# Interface variants of a minibinder against Ralstonia gluconokinase

The starting design was a 65-residue minibinder modelled with a helix, two strands and nearby loops against gluconokinase from Ralstonia. All structures and binding changes described here were computed predictions, not experimental observations.

Target sequence: MQIHKVMVMGVAGCGKSTLAARLATALDAEWIEADDHTIDAGTALAAAPGNAVLACPALKRSDREQLRTAVPQLRIVYVDITLSDAIARGSARGRHLFAPSRVLSQFAILETPAGEPGVLQIPADQPVDTQVRQVLRWITEDTTRQDNDATQSEPV

Starting binder sequence: MPSRREVRIRLEEINQWVNGGYGLRFYKYVIRIRDPSGRARSFIYAENYRIARRAYRISRRWYYN

The predicted pose of the binder on its target:
Amino acid sequence: MQIHKVMVMGVAGCGKSTLAARLATALDAEWIEADDHTIDAGTALAAAPGNAVLACPALKRSDREQLRTAVPQLRIVYVDITLSDAIARGSARGRHLFAPSRVLSQFAILETPAGEPGVLQIPADQPVDTQVRQVLRWITEDTTRQDNDATQSEPV
Amino acid sequence: MPSRREVRIRLEEINQWVNGGYGLRFYKYVIRIRDPSGRARSFIYAENYRIARRAYRISRRWYYN
Repeated sequence: MQIHKVMVMGVAGCGKSTLAARLATALDAEWIEADDHTIDAGTALAAAPGNAVLACPALKRSDREQLRTAVPQLRIVYVDITLSDAIARGSARGRHLFAPSRVLSQFAILETPAGEPGVLQIPADQPVDTQVRQVLRWITEDTTRQDNDATQSEPV
Repeated sequence: MPSRREVRIRLEEINQWVNGGYGLRFYKYVIRIRDPSGRARSFIYAENYRIARRAYRISRRWYYN
């Protein structure tokens, strides 16, 4: 039916690569991984001939806007994790005196995507199978909704 | 072993090229986190003051609360 272009975003430790791999399998999609500061992933996502799933931190709103310019139909899955849980996942037991500096830095950089178009926020502490089902349901429902936006009156 | 609440956290302006996890990049600020002895250290580099201030606040919240 429609070709789906999906990005899974979040801080280190949120499980975005695990979810992206599983979504890529579920969607028969190309799986793309990208780092914070070298994002040409929008070009790769746009150029993929079929479904594609990108795992990328995408922490800044400006980065997400660049991606949306390259891929207007982009769906963004924000995997929401608390600072405590992200630190715990980065430390095998959460007993290090120092939190991983990458996690603290990413939380400082993060501009959460609340209110942005085409975003589904999901908790990181759900089982990955539950996360996959939520995303697939959302993709299917949004596609149906695009058919029926004959709303009308032009308010202002 | 020192508790988290015993670490010292400082925000400094540095304006330096730093070779770290993202390759060689220019940063205006660093948050330095040190244990009471000063032997163990952690660093968070920030490109601008807005990010530095957030990193400082988040670090204080994690360590002191």

Binder I33, A40, S42 and Y63 surrounded target F98, while binder I44 rested against target S101, L104 and S105. The binder's helix laid I51, R54 and I58 around target A108, and binder E47 formed a salt bridge with target K60. Each candidate was compared with its parent sequence, the best design up to that point.

## The helix and its flanking loops

The first candidate carried W62→Y, replacing a helix tryptophan that touched target L83, S84, I87 and A99. Predicted binding was essentially unchanged, and the parent sequence was kept. Tyrosine still reached target I87 and A99, suggesting that a smaller ring sufficed, and binder R25 gained a salt bridge with target D36.

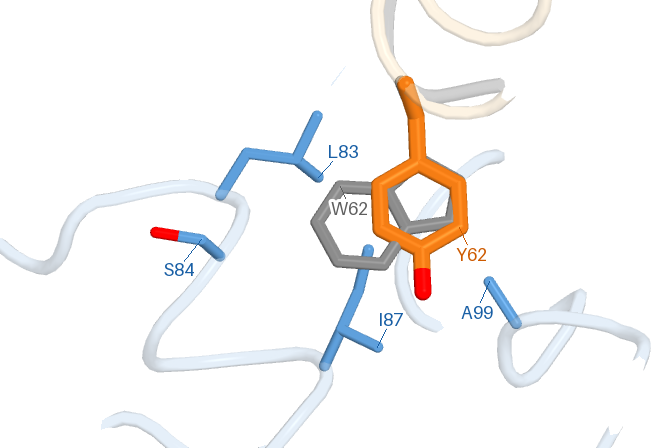
W62→Y beside target L83, S84, I87 and A99, with the old side chain in gray, the new one in orange and target residues in blue. Only one of the repeated predictions is pictured each time, with dashes for its possible hydrogen bonds; the text counts only contacts that most of the models share.

R50→M and R54→M were made together in the helix. R50 had grazed target E111, while R54 hydrogen-bonded to the backbone of target A108 and L110. The predicted effect was strongly negative. No reliable binding pose emerged, possibly because methionine cannot donate those hydrogen bonds, although the mutations were not separated.

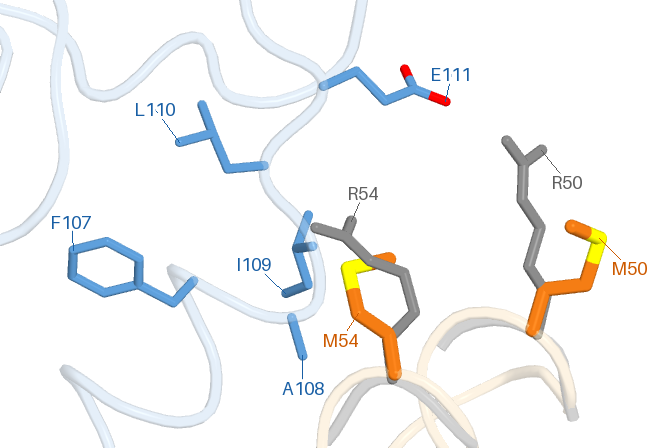
R54→M and R50→M, laid onto the earlier design's pose, with target F107 through E111.

The next candidate combined E47→D, R50→K, I58→M and W62→F. The original residues had paired with target K60, brushed E111, leaned on L83, F107 and A108, and covered the I87 patch, respectively. The combination was expected to hurt binding. Its placement was uncertain, so no contact could explain the loss.

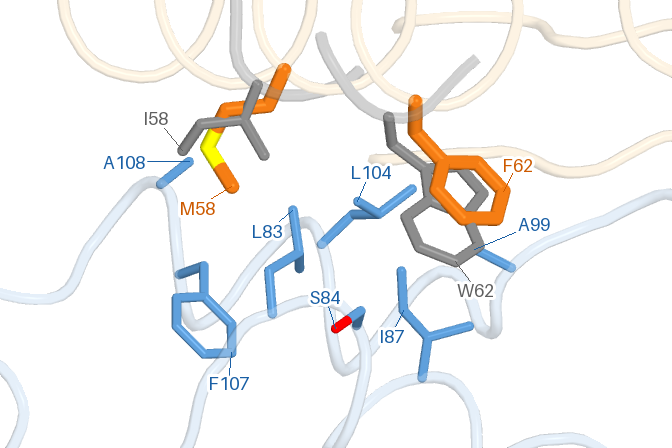
I58→M and W62→F among target L83, I87, F107 and A108.

G21→E altered a loop glycine with no stable target contact, and the accompanying I58→L altered the helix residue lying against target L83, F107 and A108. This candidate came out ahead in the prediction, and both mutations were carried forward. E21 formed a salt bridge with target R102, and L58 stayed on target F107 and A108. Binder R25 also paired with target D36, while binder Y63 shifted from target F98 and A99 to L97. The added charge pairing may have helped, but neither mutation was tested alone.

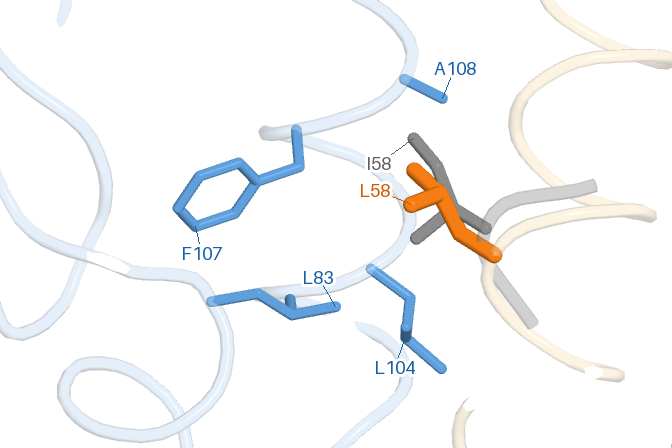
I58→L with target L83, L104, F107 and A108.

## The third strand and the helix face

I33→L changed a third-strand residue that rested on target F98. It was predicted to strengthen binding and entered the parent sequence. Leucine touched the same ring, and binder Y63 lost its packing against target L97. The contacts did not explain the gain, though leucine's shape may have fitted the ring better.

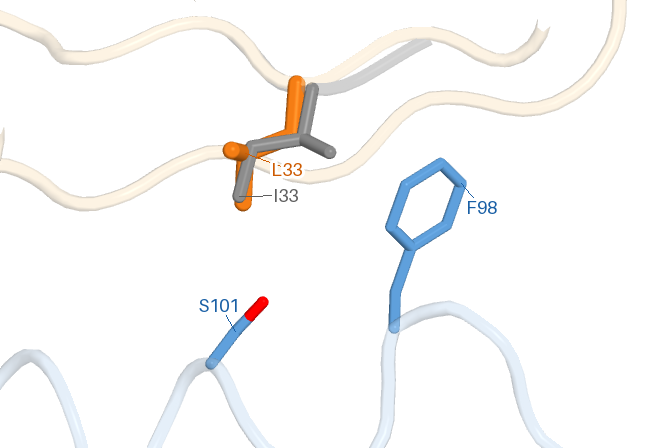
I33→L near target F98 and S101.

On the same strand, R25→K replaced the arginine paired with target D36. The predicted effect was neutral, so R25 stayed. Lysine preserved the salt bridge, suggesting that either positive side chain could serve.

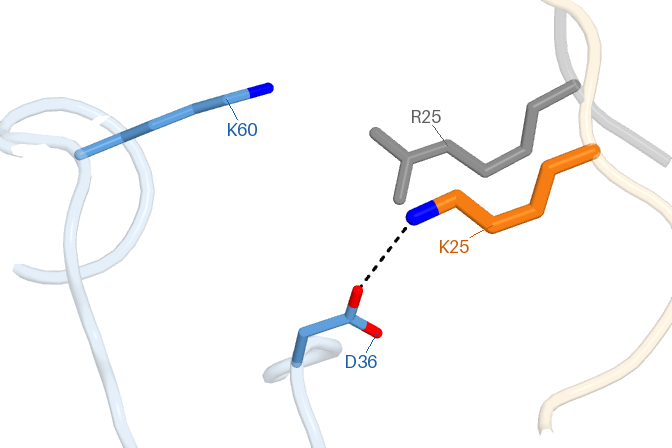
R25→K with target D36 and K60.

R54→Y replaced the helix arginine that lay against target A108 and now hydrogen-bonded to the backbone of target F107, A108 and L110. The candidate fell far behind in the prediction and could not be placed with confidence. Arginine probably capped the carbonyl groups exposed at the end of the target helix, which tyrosine's hydroxyl could not do as fully.

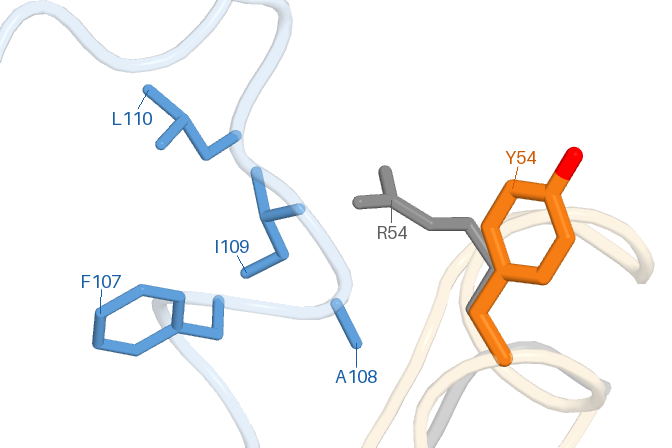
R54→Y, laid onto the earlier design's pose, with target F107 through L110.

Another candidate carried S3→M, E21→M, A55→M and L58→Y. Binder S3 and A55 had only skimmed target L97 and A108, respectively, whereas E21 paired with target R102 and L58 sat against target F107 and A108. Binding was predicted to weaken sharply, and no dependable pose resulted. The removed charge and crowding along the helix were both plausible causes.

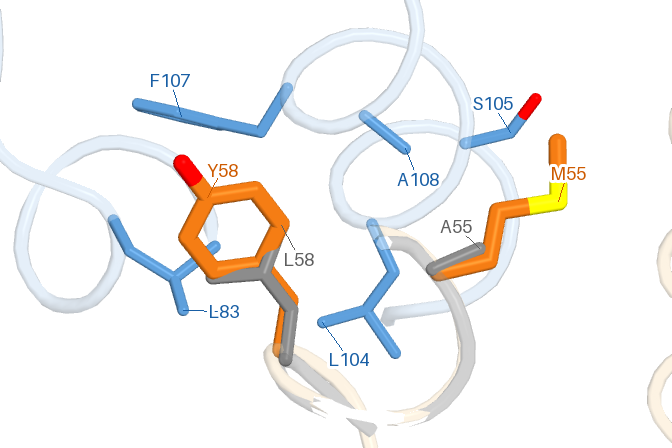
L58→Y and A55→M near target L83, L104, F107 and A108.

W62→V shortened the helix side chain then touching target S84, I87 and P100. The predicted effect was negative. Valine nevertheless reached target L83, I87, P100 and L104, and binder Y63 added contacts with target L97 and P100. A broad aromatic ring may have covered this patch better than a small branched group.

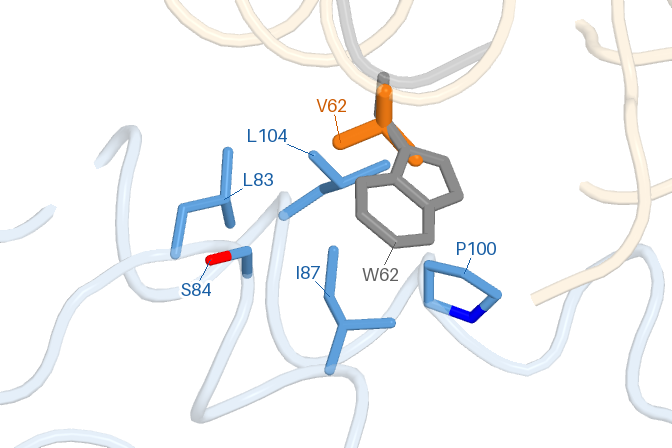
W62→V among target L83, S84, I87, P100 and L104.

## The loops, fourth strand and helix end

A40→L and E47→R changed two loop residues, the first lightly touching target F98 and the second paired with target K60. Together they were expected to hurt binding severely. The complex had no trustworthy pose. Repulsion between the new arginine and target K60 was a likely factor, though the bulkier leucine could also have contributed.

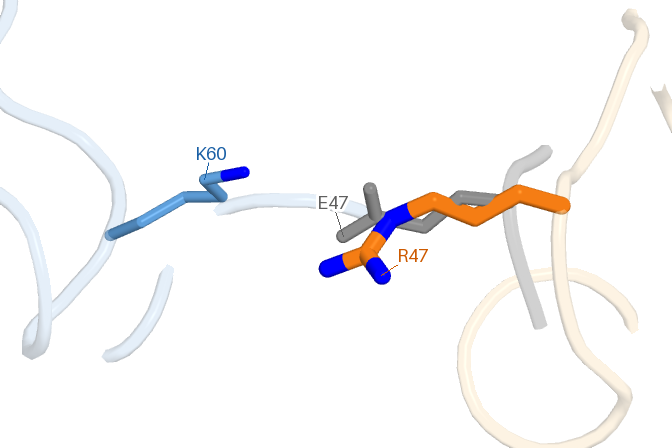
E47→R beside target K60.

In the fourth strand, S42→M replaced a serine that touched target F98 and hydrogen-bonded to target S101. This candidate came out behind in the prediction. Methionine contacted both residues without the hydrogen bond, and binder W62 lost contact with target P100. The site appeared to prefer a short polar side chain.

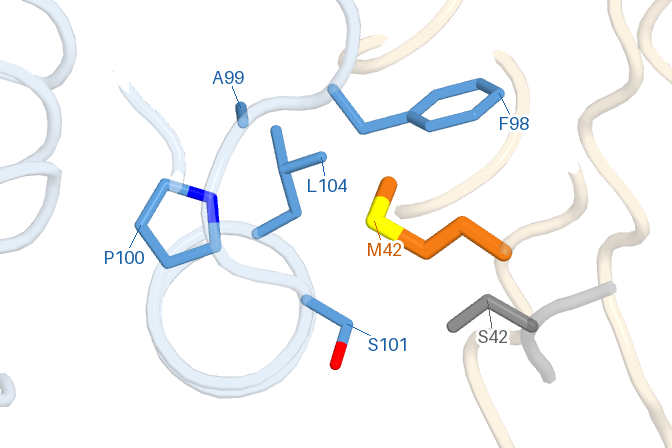
S42→M with target F98, P100, S101 and L104.

W62→D put an acidic residue in place of the ring lying on target S84, I87 and P100. A large loss of binding was predicted. Aspartate made only glancing contact with target L83 and I87. The hydrogen bond to target S101 passed from binder S42 to the backbone of binder F43, and binder P2 met target L97. A short, charged group probably suited this largely nonpolar patch poorly.

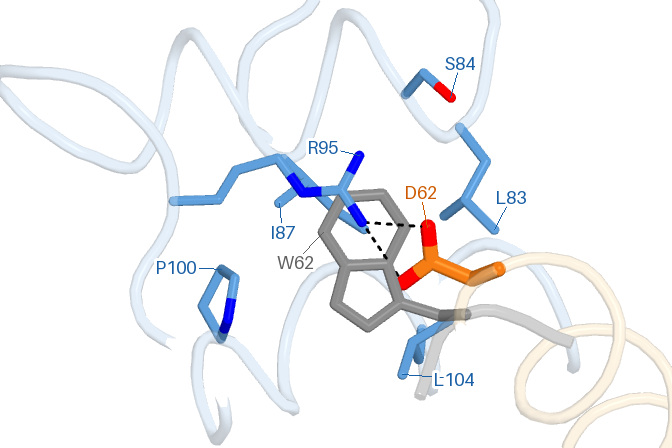
W62→D near target L83, S84, I87 and P100.

Y22→H exchanged a loop ring that rested against target D36. The candidate was about level with the parent sequence in the prediction and was not retained. Histidine touched target D35 instead, suggesting some tolerance at this position.

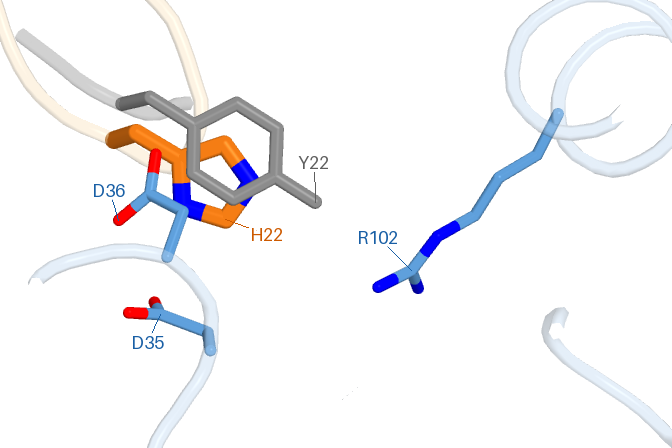
Y22→H with target D35, D36 and R102.

## The surfaces around target F98 and A108

R34→S shortened a third-strand residue with only marginal contact to target F98. The predicted effect was positive, and the mutation was kept. Serine's contact was just as marginal, so the interface offered no clear explanation.

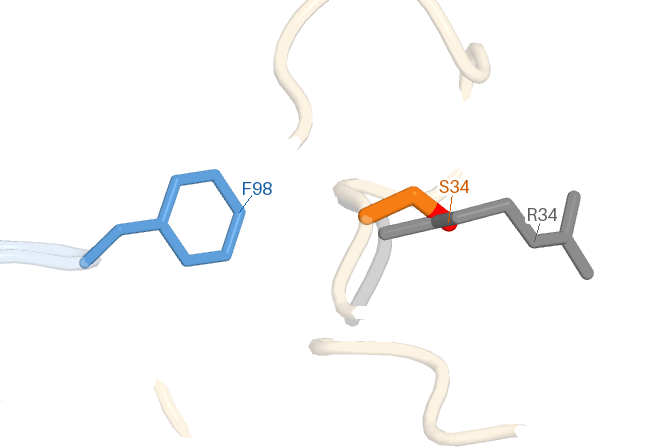
R34→S near target F98.

S3→N, R41→E, S42→D and W62→Y were then combined. Binder S3 and R41 had brushed target L97 and F98, respectively; S42 had engaged target F98 and S101; and W62 had covered target S84, I87 and P100. The set was expected to help binding, and all four were carried forward. N3 had no persistent contact, E41 still brushed target F98, and Y62 lay on target I87 and P100. D42 kept both the contact with target F98 and the hydrogen bond to target S101. Its carboxylate may have been a better acceptor, but the gain could not be assigned to any one mutation.

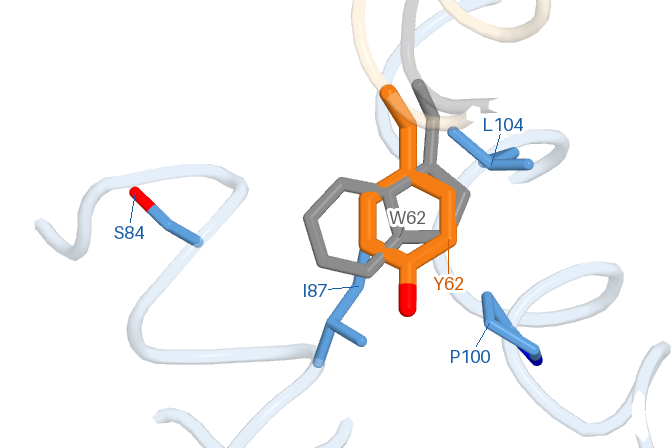
W62→Y among target S84, I87, P100 and L104.

R54→Y was made again in this parent sequence, where the arginine still bonded to the backbone of target F107, A108 and L110. It was predicted to weaken binding greatly. Tyrosine stayed against target A108 but made none of those hydrogen bonds, supporting the inference that packing alone was insufficient here.

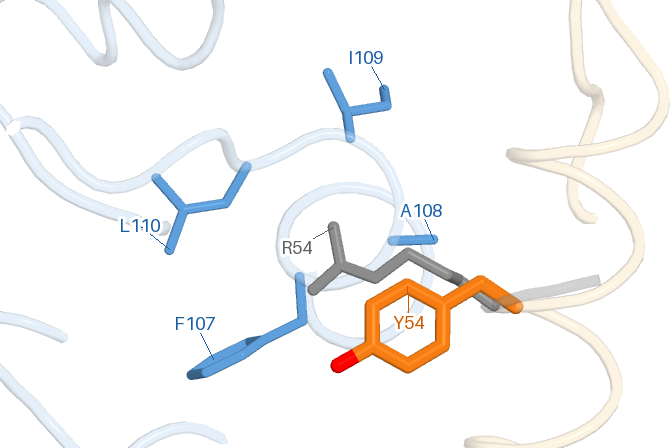
R54→Y with target F107, A108, I109 and L110.

L33→I returned the third-strand residue resting on target F98 to isoleucine. The prediction placed it behind the parent sequence, and L33 stayed. Isoleucine still touched target F98, which gained contact with binder A40 but lost it with binder V7. Side-chain branching may therefore have influenced how neighbouring residues fitted around the ring.

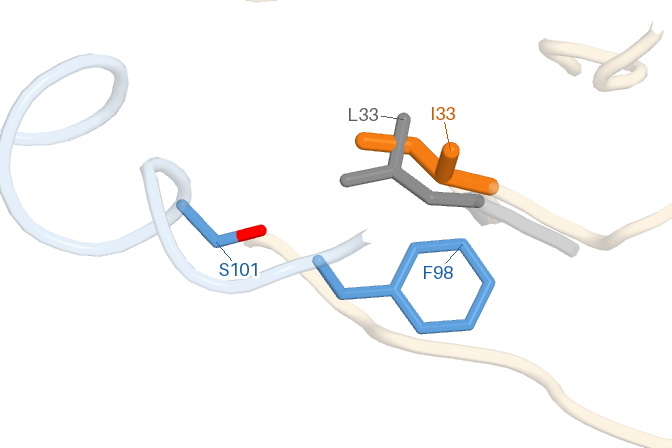
L33→I near target F98 and S101.

## The whole interface

The best design carried S3→N, G21→E, I33→L, R34→S, R41→E, S42→D, I58→L and W62→Y. It came out far ahead of the starting design in the prediction, with a confidently modelled interface.

Final binder sequence: MPNRREVRIRLEEINQWVNGEYGLRFYKYVIRLSDPSGRAEDFIYAENYRIARRAYRLSRRYYYN

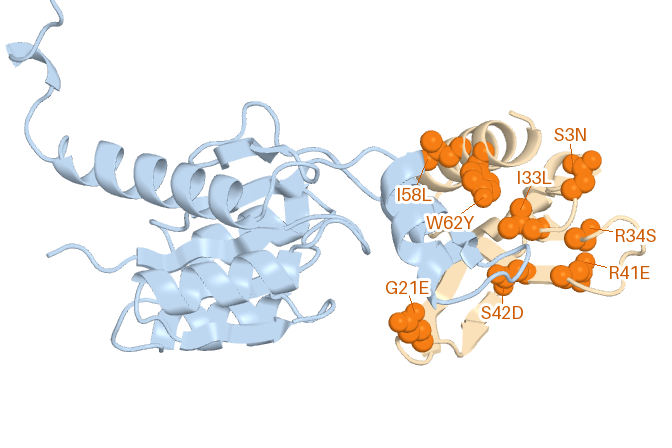
The final complex, with the target in pale blue, the binder in pale orange and side chains that differ from the start as orange spheres.

The predictions favored a nonpolar core. Binder V7 and L33 met target F98, with leucine preferred to isoleucine at position 33, while binder I44, I51 and L58 lined the target helix from S101 to I109. At binder position 62, tryptophan or tyrosine suited the patch around target I87 better than valine or, especially, aspartate.

Among polar contacts, the predictions favored arginine at binder position 54 for the target backbone at F107, A108 and L110, and serine or aspartate at position 42 for target S101. Complementary charges surrounded the core, with binder E21, R25, E47 and R50 meeting target R102, D36, K60 and E111, respectively; lysine also served at position 25. The changes to avoid, on these predictions, were replacing binder R54, removing the ring at position 62 and placing methionine at position 42. Removing or reversing the charges of binder E21 and E47 also looked unfavorable, although that evidence came only from combined mutations.